# Binding a strand edge and its neighboring helices in a DUF1972 protein

This site on a bacterial DUF1972 domain-containing protein posed a mixed chemical problem. A β-strand offered backbone hydrogen bonds, the helices beside it offered hydrophobic side chains, and charged groups lay around the rim. An 80-residue minibinder had to accommodate them together. All structures and outcomes here came from computational prediction, and none was confirmed by experiment.

Target sequence: MKQSVYIIGSKGIPAKYGGFETFVEKLTEYQKDSNIQYYVACMRENSAKSGITDDQFEHNGAICFNIDVPNIGPARAIAYDIAAVNKAIELAKKNKDEAPIFYVLACRIGPFISGLKKKFVQSEAVCW

Starting binder: QNFKLFKNVKYMKVEPIGKNVWEATLISKKGTTVIVVADKETLKEIKEIFGYEDDEDETEDEKMINLLLQIAAIYLNIIN

Structure prediction before any mutation:
């Protein structure tokens, strides 16, 4: 049985730019014969840049799942991470994963971190 | 020690994997693994946004590592 690894916190693959996205692209590319099944959270608008509109798709042998990010301005990065984790939990339960690995990439999330620096989360933290 | 936050954790490890970059690995008693990778700048931004309190006796790196462990434990509790 393959080991499931859920990758959270990148904008997704196929990679267009970004350190995390490039890392995930390379990781999945080199694992084609591994005993690992990667599940990669993707922003739907990022997947659309590659012409992908399906809710789930396959890339480098990874199962990619698109997340609809609410149109809530600068808090989108947090909303995306929350939605991606919730979907990954749903998939892990559906797959009956006994010992899943959740890999959370929080290093240098450029566009999402920049949005948060506008401080909208601070003023409305209770609503979140 | 925050025993409530870590009550379901059977294994935890933090390693530096680059300059100002750390990887935290937590394994729950049920066998779920959460790995969180973060750098110092990201952890500082998270701390500022969410208002985490400092322990004045800790170095800056110790504060960031403790925050990373708490973040990883929060993810583990949500997932578990």

Initially, the binder's third strand paired with target residues 100–106, while its Tyr75 packed against the target's Val85 and Val104. Each mutant was built on, and compared with, the best design so far, called the template. All mutations were in the binder.

## Asp39Glu and Tyr75Glu

The Asp39Glu/Tyr75Glu mutant looked like a far worse binder than the template, and no reliable pose was predicted. Asp39 had lacked a steady contact, whereas Tyr75 had lain against target valines, so putting a carboxylate on that hydrophobic patch was the likelier problem.

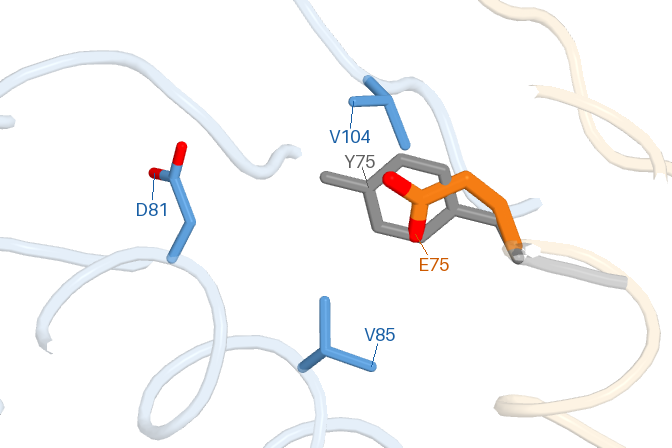
Tyr75Glu, overlaid on the template's pose near target Asp81, Val85 and Val104, with the old side chain gray, the new one orange and target residues blue. In every panel, a dashed line is a polar contact in that particular model; the description keeps to bonds found in a majority of the models.

## Val36Thr and Val37Thr

With Val36Thr and Val37Thr, predicted affinity fell sharply, and the model could not place the binder confidently. The valines had packed against target Val104 and Tyr103, respectively. Threonine has nearly valine's shape, so the added hydroxyls were probably costly to bury.

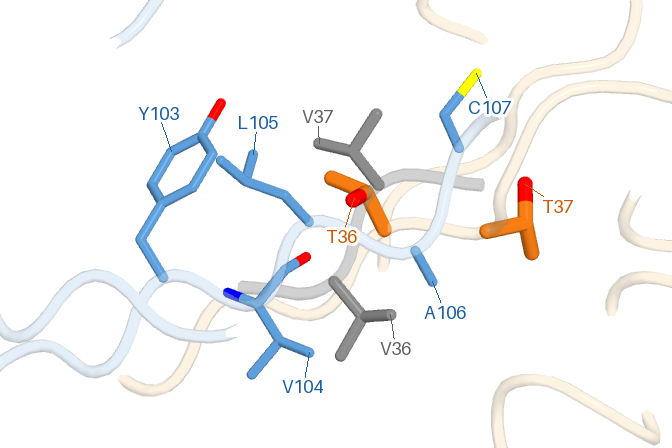
Val36Thr and Val37Thr, overlaid on the template's pose beside target Tyr103 through Cys107.

## Thr32Val and Ile46Leu

After Thr32Val and Ile46Leu, the complex was predicted to form more readily, and this mutant became the template. Residue 32, now nonpolar, moved from target Phe102 to Pro100, while neither side chain at 46 made steady contact. The pose also shifted, giving binder Glu23 a salt bridge to target Lys119 and binder Ala38 a contact with target Ala106, so the benefit may have been indirect.

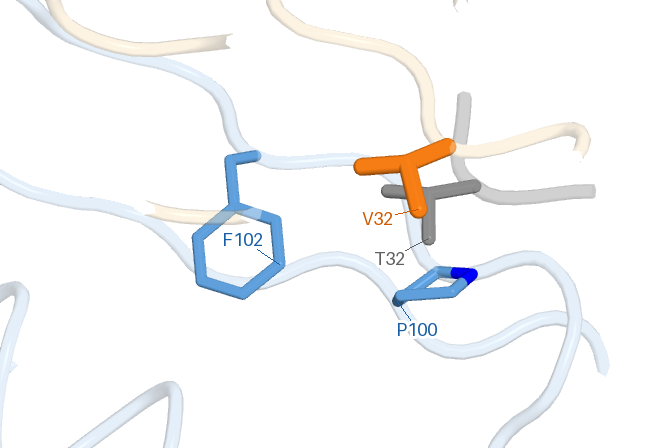
Thr32Val with target Pro100 and Phe102.

## Gln70Phe and Ile78Met

The short version for Gln70Phe with Ile78Met was better predicted binding, and both were carried forward. The binder's Ile78 had only grazed target Ile89, but the longer, flexible methionine packed against target Val85, plausibly suiting that hydrophobic helix face. Residue 70 had no steady contact before or after.

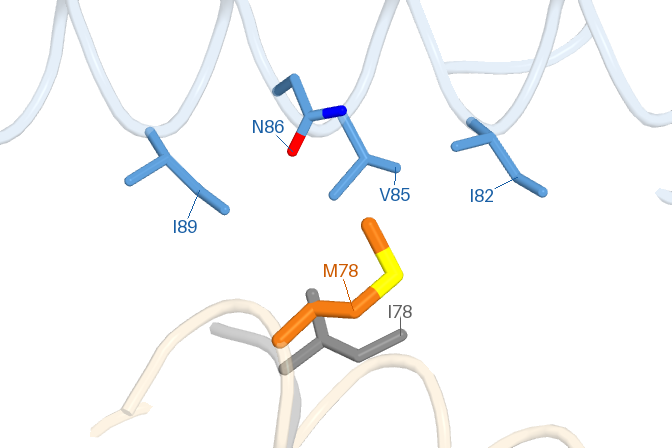
Ile78Met with target Ile82, Val85, Asn86 and Ile89.

## Glu45Ala and Tyr75Phe

As for Glu45Ala and Tyr75Phe, the binder ended up binding worse in the model. Alanine gave up the salt bridge to target Arg108, and phenylalanine held target Val104 but lost Val85. Either loss could have been responsible.

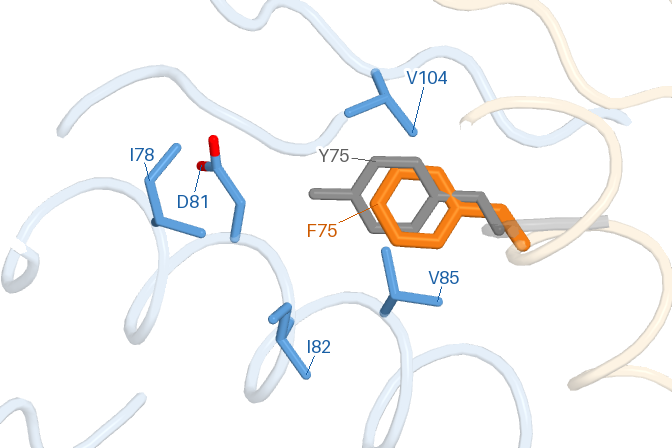
Tyr75Phe with target Asp81, Ile82, Val85 and Val104.

## Thr33Ser and Ile49Phe

For Thr33Ser with Ile49Phe, binding was expected to be stronger, and the pair entered the template. Serine preserved threonine's backbone hydrogen bonds to target Pro100 and Phe102 and its packing on Ile101. Ile49 had reached only target Ile78, whereas phenylalanine also covered target Ala75 and Ile82. That broader hydrophobic contact was the likelier source of the gain.

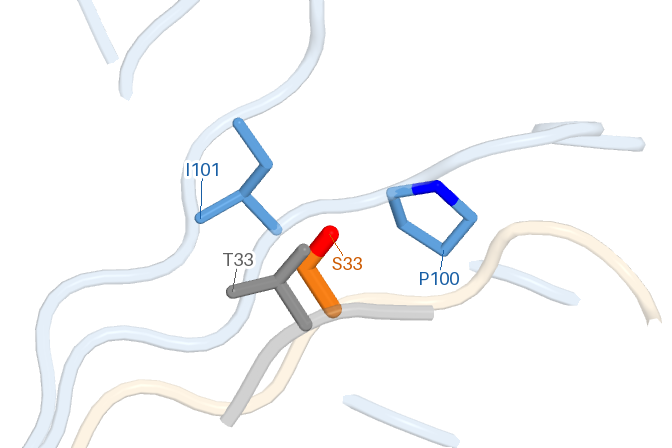
Thr33Ser with target Pro100 and Ile101.

## Ile35Met and Glu41Lys

The Ile35Met/Glu41Lys mutant looked neither better nor worse in the prediction, so the template stood. Methionine reproduced isoleucine's backbone pairing and its packing against target Tyr103 and Trp128. Glu41 had only brushed target Arg108; lysine lay against it despite their like charges, with no evident net penalty.

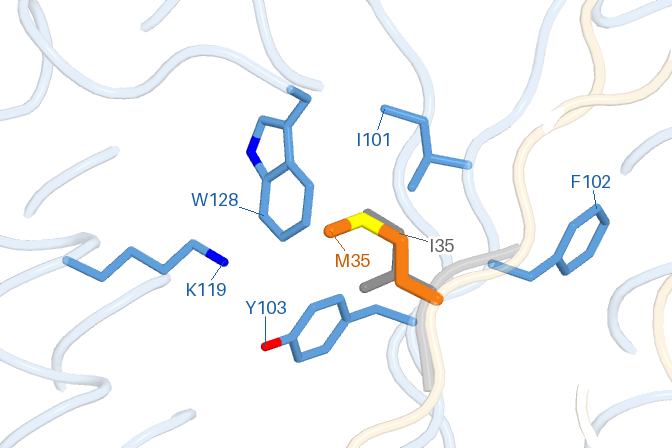
Ile35Met with target Phe102, Tyr103 and Trp128.

## Ala38Ile and Asp39Asn

As a result of Ala38Ile and Asp39Asn, much predicted affinity was lost. The new residues still met target Ala106 and Cys107, respectively, but binder Val21 left target Cys107 and binder Ile35 left target Trp128. Extra bulk or the missing charge may have altered the seating, though the contacts did not settle it.

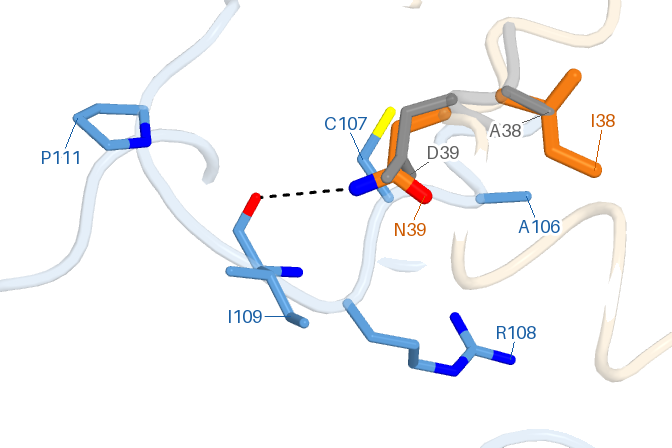
Ala38Ile and Asp39Asn with target Ala106, Cys107 and Arg108.

## Leu46Gln and Phe49Arg

With Leu46Gln and Phe49Arg, the modelled complex formed far less readily. Leu46 had by now settled against target Ile78, a contact glutamine lost. Arginine kept that target residue and formed a salt bridge to target Asp81, but surrendered Ala75 and Ile82, and the pose shifted. The ion pair apparently could not repay the lost hydrophobic packing.

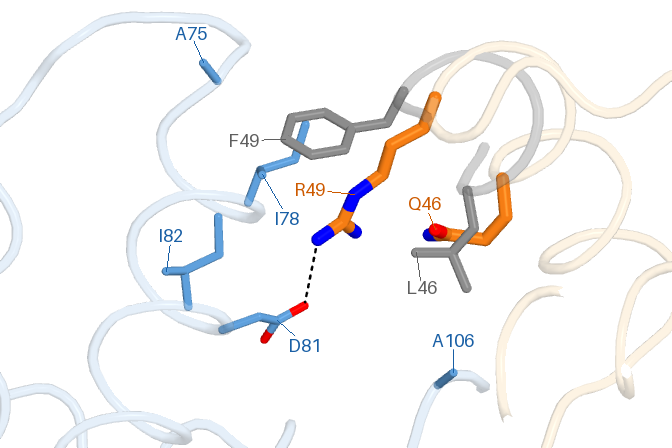
Leu46Gln and Phe49Arg with target Ala75, Ile78, Asp81 and Ile82.

## Lys19Met and Val37Trp

Lys19Met with Val37Trp meant, in short, worse predicted binding. Methionine found target Phe112 where lysine had no steady partner. Tryptophan kept the backbone pairing but traded target Tyr103 for Phe20, Phe23, Leu105 and Phe120, and binder Ile35 lost target Trp128. Despite its wider contacts, the indole may have been too large for this position.

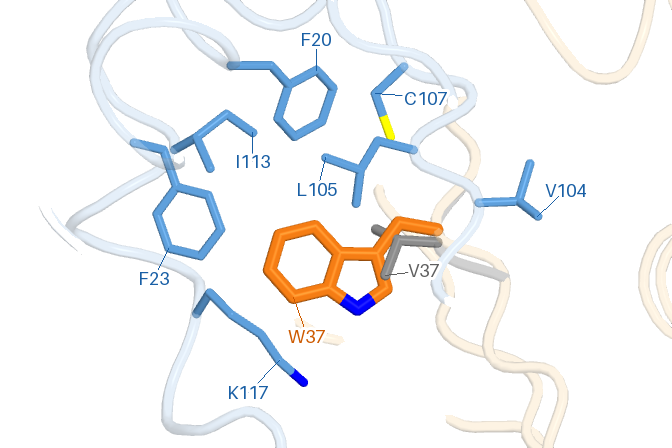
Val37Trp with target Phe20, Phe23 and Leu105.

## Ser33Ala and Phe49Ile

Given Ser33Ala and Phe49Ile, the binder was predicted to bind far worse. Alanine retained serine's contacts, but isoleucine withdrew from target Ala75 and Ile82, keeping only Ile78. This again suggested that the ring at 49 mattered, although neither mutation was tested alone.

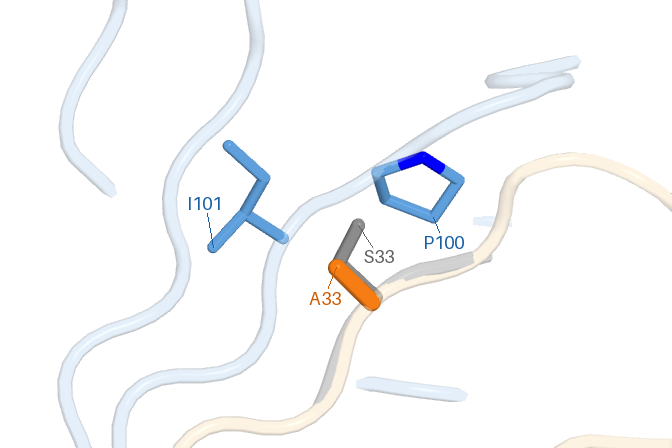
Ser33Ala with target Pro100 and Ile101.

## Val34Ala and Glu45Lys

For Val34Ala with Glu45Lys, expected binding was far weaker than the template's. Lysine replaced the salt bridge to target Arg108 with a likely repulsion. Residue 34 only skimmed target Phe102 in either form, though shrinking it might have loosened the binder's own core.

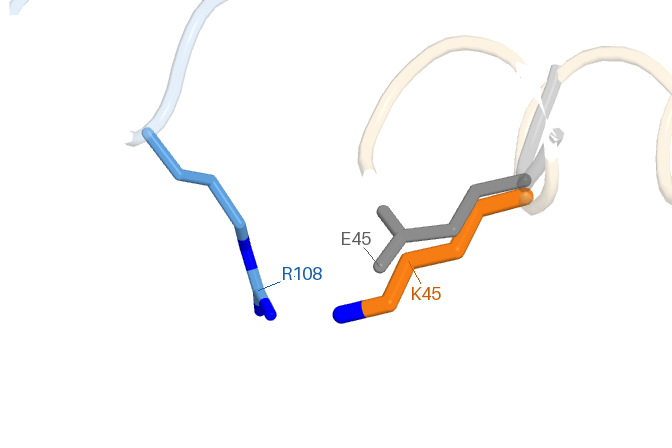
Glu45Lys with target Arg108.

## Glu41Trp and Glu45Thr

The Glu41Trp/Glu45Thr mutant was modelled as a far worse binder. Tryptophan made no more of target Arg108 than Glu41 had, and threonine exchanged the salt bridge for glancing contacts with target Pro74, Ile78 and Arg108. Leaving the arginine without these acidic neighbors probably hurt.

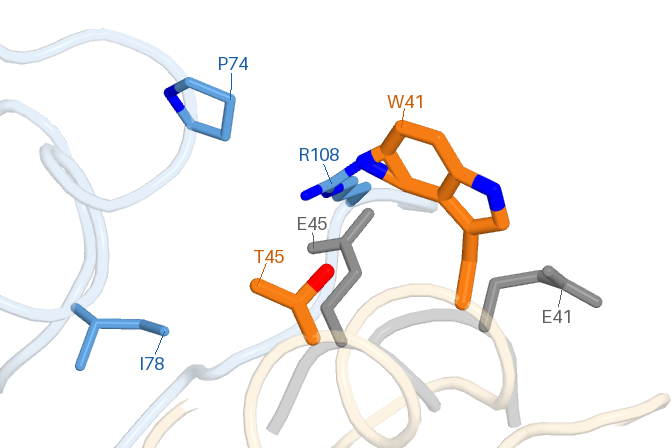
Glu41Trp and Glu45Thr with target Pro74, Ile78 and Arg108.

## Ile17Tyr and Gly31Phe

Ile17Tyr and Gly31Phe together lowered predicted affinity. Tyrosine packed on target Phe112, Gly115 and Leu116, where isoleucine had only grazed the latter pair. Phe31, like the glycine, scarcely met target Ala99 and Pro100. Binder Ile35 lost target Trp128, but the contacts gave no clear explanation.

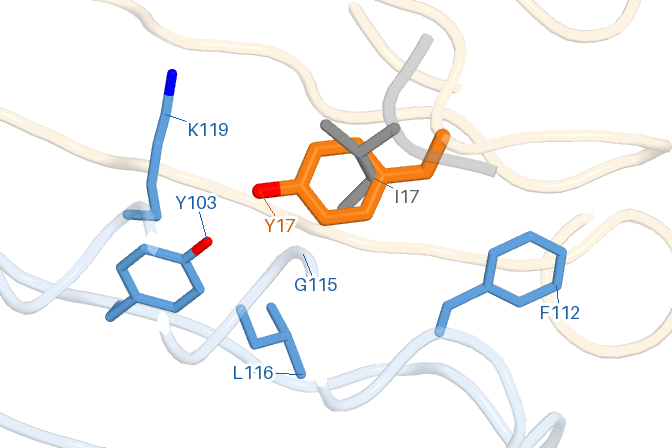
Ile17Tyr with target Phe112, Gly115 and Leu116.

## Val36Tyr and Glu45Asp

After Val36Tyr and Glu45Asp, the complex was expected to form less readily. Tyrosine kept target Val104 and added Ala106, and aspartate still paired with target Arg108. The contacts did not account for the decline; crowding by the ring, or aspartate's shorter reach and lower helix propensity, might have contributed.

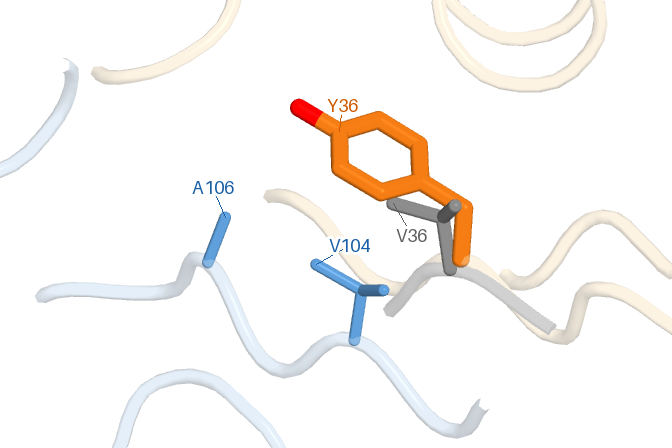
Val36Tyr with target Val104 and Ala106.

## Ile17Leu and Tyr75Phe

The prediction for Ile17Leu with Tyr75Phe came down to worse binding. Residue 17 stayed marginal, brushing target Leu116 and Lys119. Phe75 kept target Val85 and added Ile82 and Val104, but binder Phe49 lost target Ala75. Both mutants carrying Tyr75Phe had now fared worse, hinting at a role for the hydroxyl without isolating it.

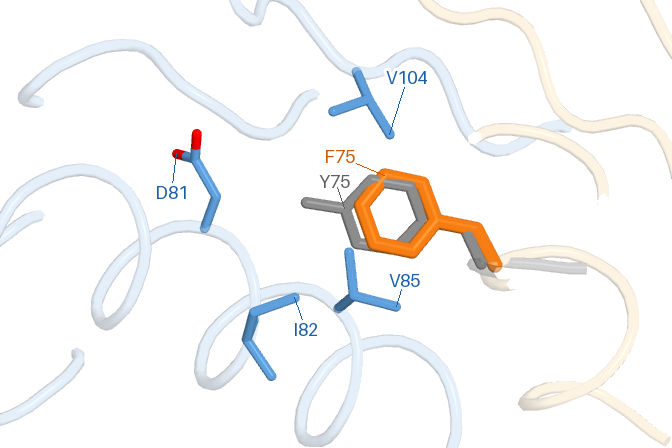
Tyr75Phe with target Asp81, Ile82, Val85 and Val104.

## Val37Glu and Asp39Asn

As for Val37Glu and Asp39Asn, modelled binding ended up far worse. Glutamate kept valine's contacts and added a hydrogen bond to target Tyr103, and Asn39 stayed on target Cys107. However, binder Glu45 lost its salt bridge, and packing on target Trp128 and Ala106 disappeared. A charge in these hydrophobic surroundings plausibly cost more than the hydrogen bond returned.

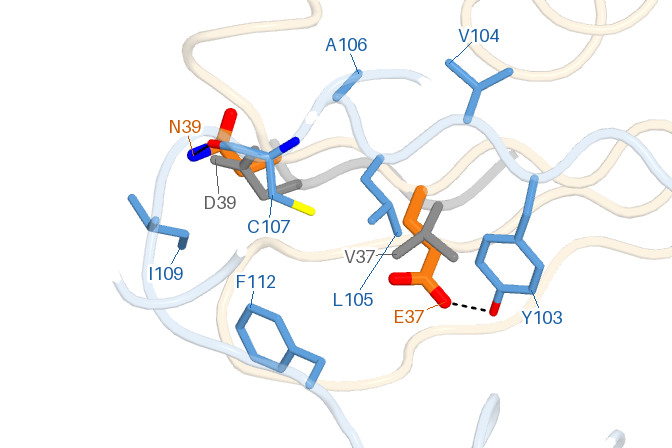
Val37Glu and Asp39Asn with target Tyr103, Ala106 and Cys107.

## Glu41Arg and Tyr75Lys

For Glu41Arg with Tyr75Lys, expected binding was far weaker, and no trustworthy pose emerged. Arginine may have repelled target Arg108, but lysine at 41 had seemed tolerable. Suspicion therefore fell on replacing the ring against target Val85 with a charge, as with Tyr75Glu.

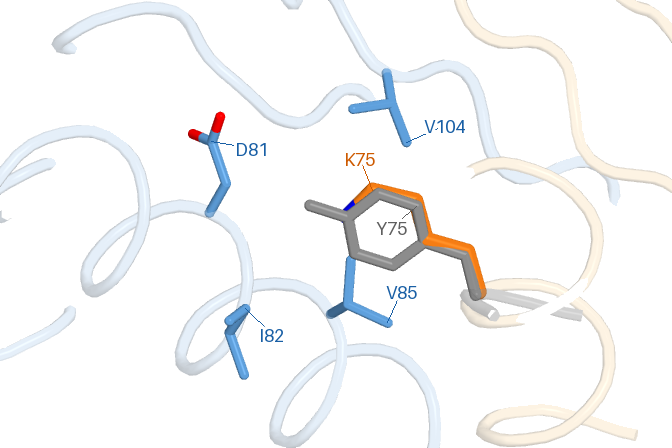
Tyr75Lys, overlaid on the template's pose near target Asp81, Ile82, Val85 and Val104.

## What the predictions favored

The best design carried Thr32Val, Thr33Ser, Ile46Leu, Ile49Phe, Gln70Phe and Ile78Met. It was predicted to bind far better than the starting binder, with a confidently modelled interface.

Final binder: QNFKLFKNVKYMKVEPIGKNVWEATLISKKGVSVIVVADKETLKELKEFFGYEDDEDETEDEKMINLLLFIAAIYLNMIN

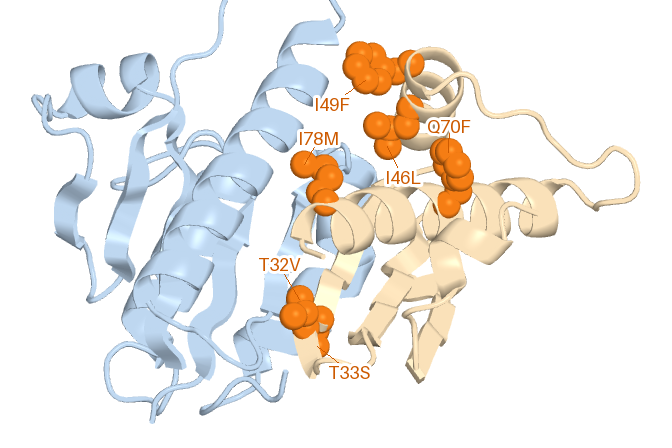
The whole final complex, with the target pale blue, the binder pale orange and side chains that differ from the start as orange spheres.

Because mutations came in pairs, individual preferences remained inferences. The predictions favored a strand whose residues 33, 35 and 37 paired with the backbone of target Pro100 through Ala106, with compact nonpolar side chains at binder positions 32, 36, 37 and 38. Isoleucine or methionine served at 35.

Against the target's helix, they favored hydrophobic cover: binder Leu46 and an aromatic Phe49 around target Ile78, binder Tyr75 and Met78 on target Val85, and binder Ile79 on target Ile89. At the rim, they favored binder Glu45 facing target Arg108 and binder Glu23 facing target Lys119, with Asp39 left in place.

The changes to avoid were charges at binder positions 37, 49 and 75, polar or bulky replacements at 36–38, and loss of the glutamate at 45. Extra contacts alone did not guarantee better predicted binding.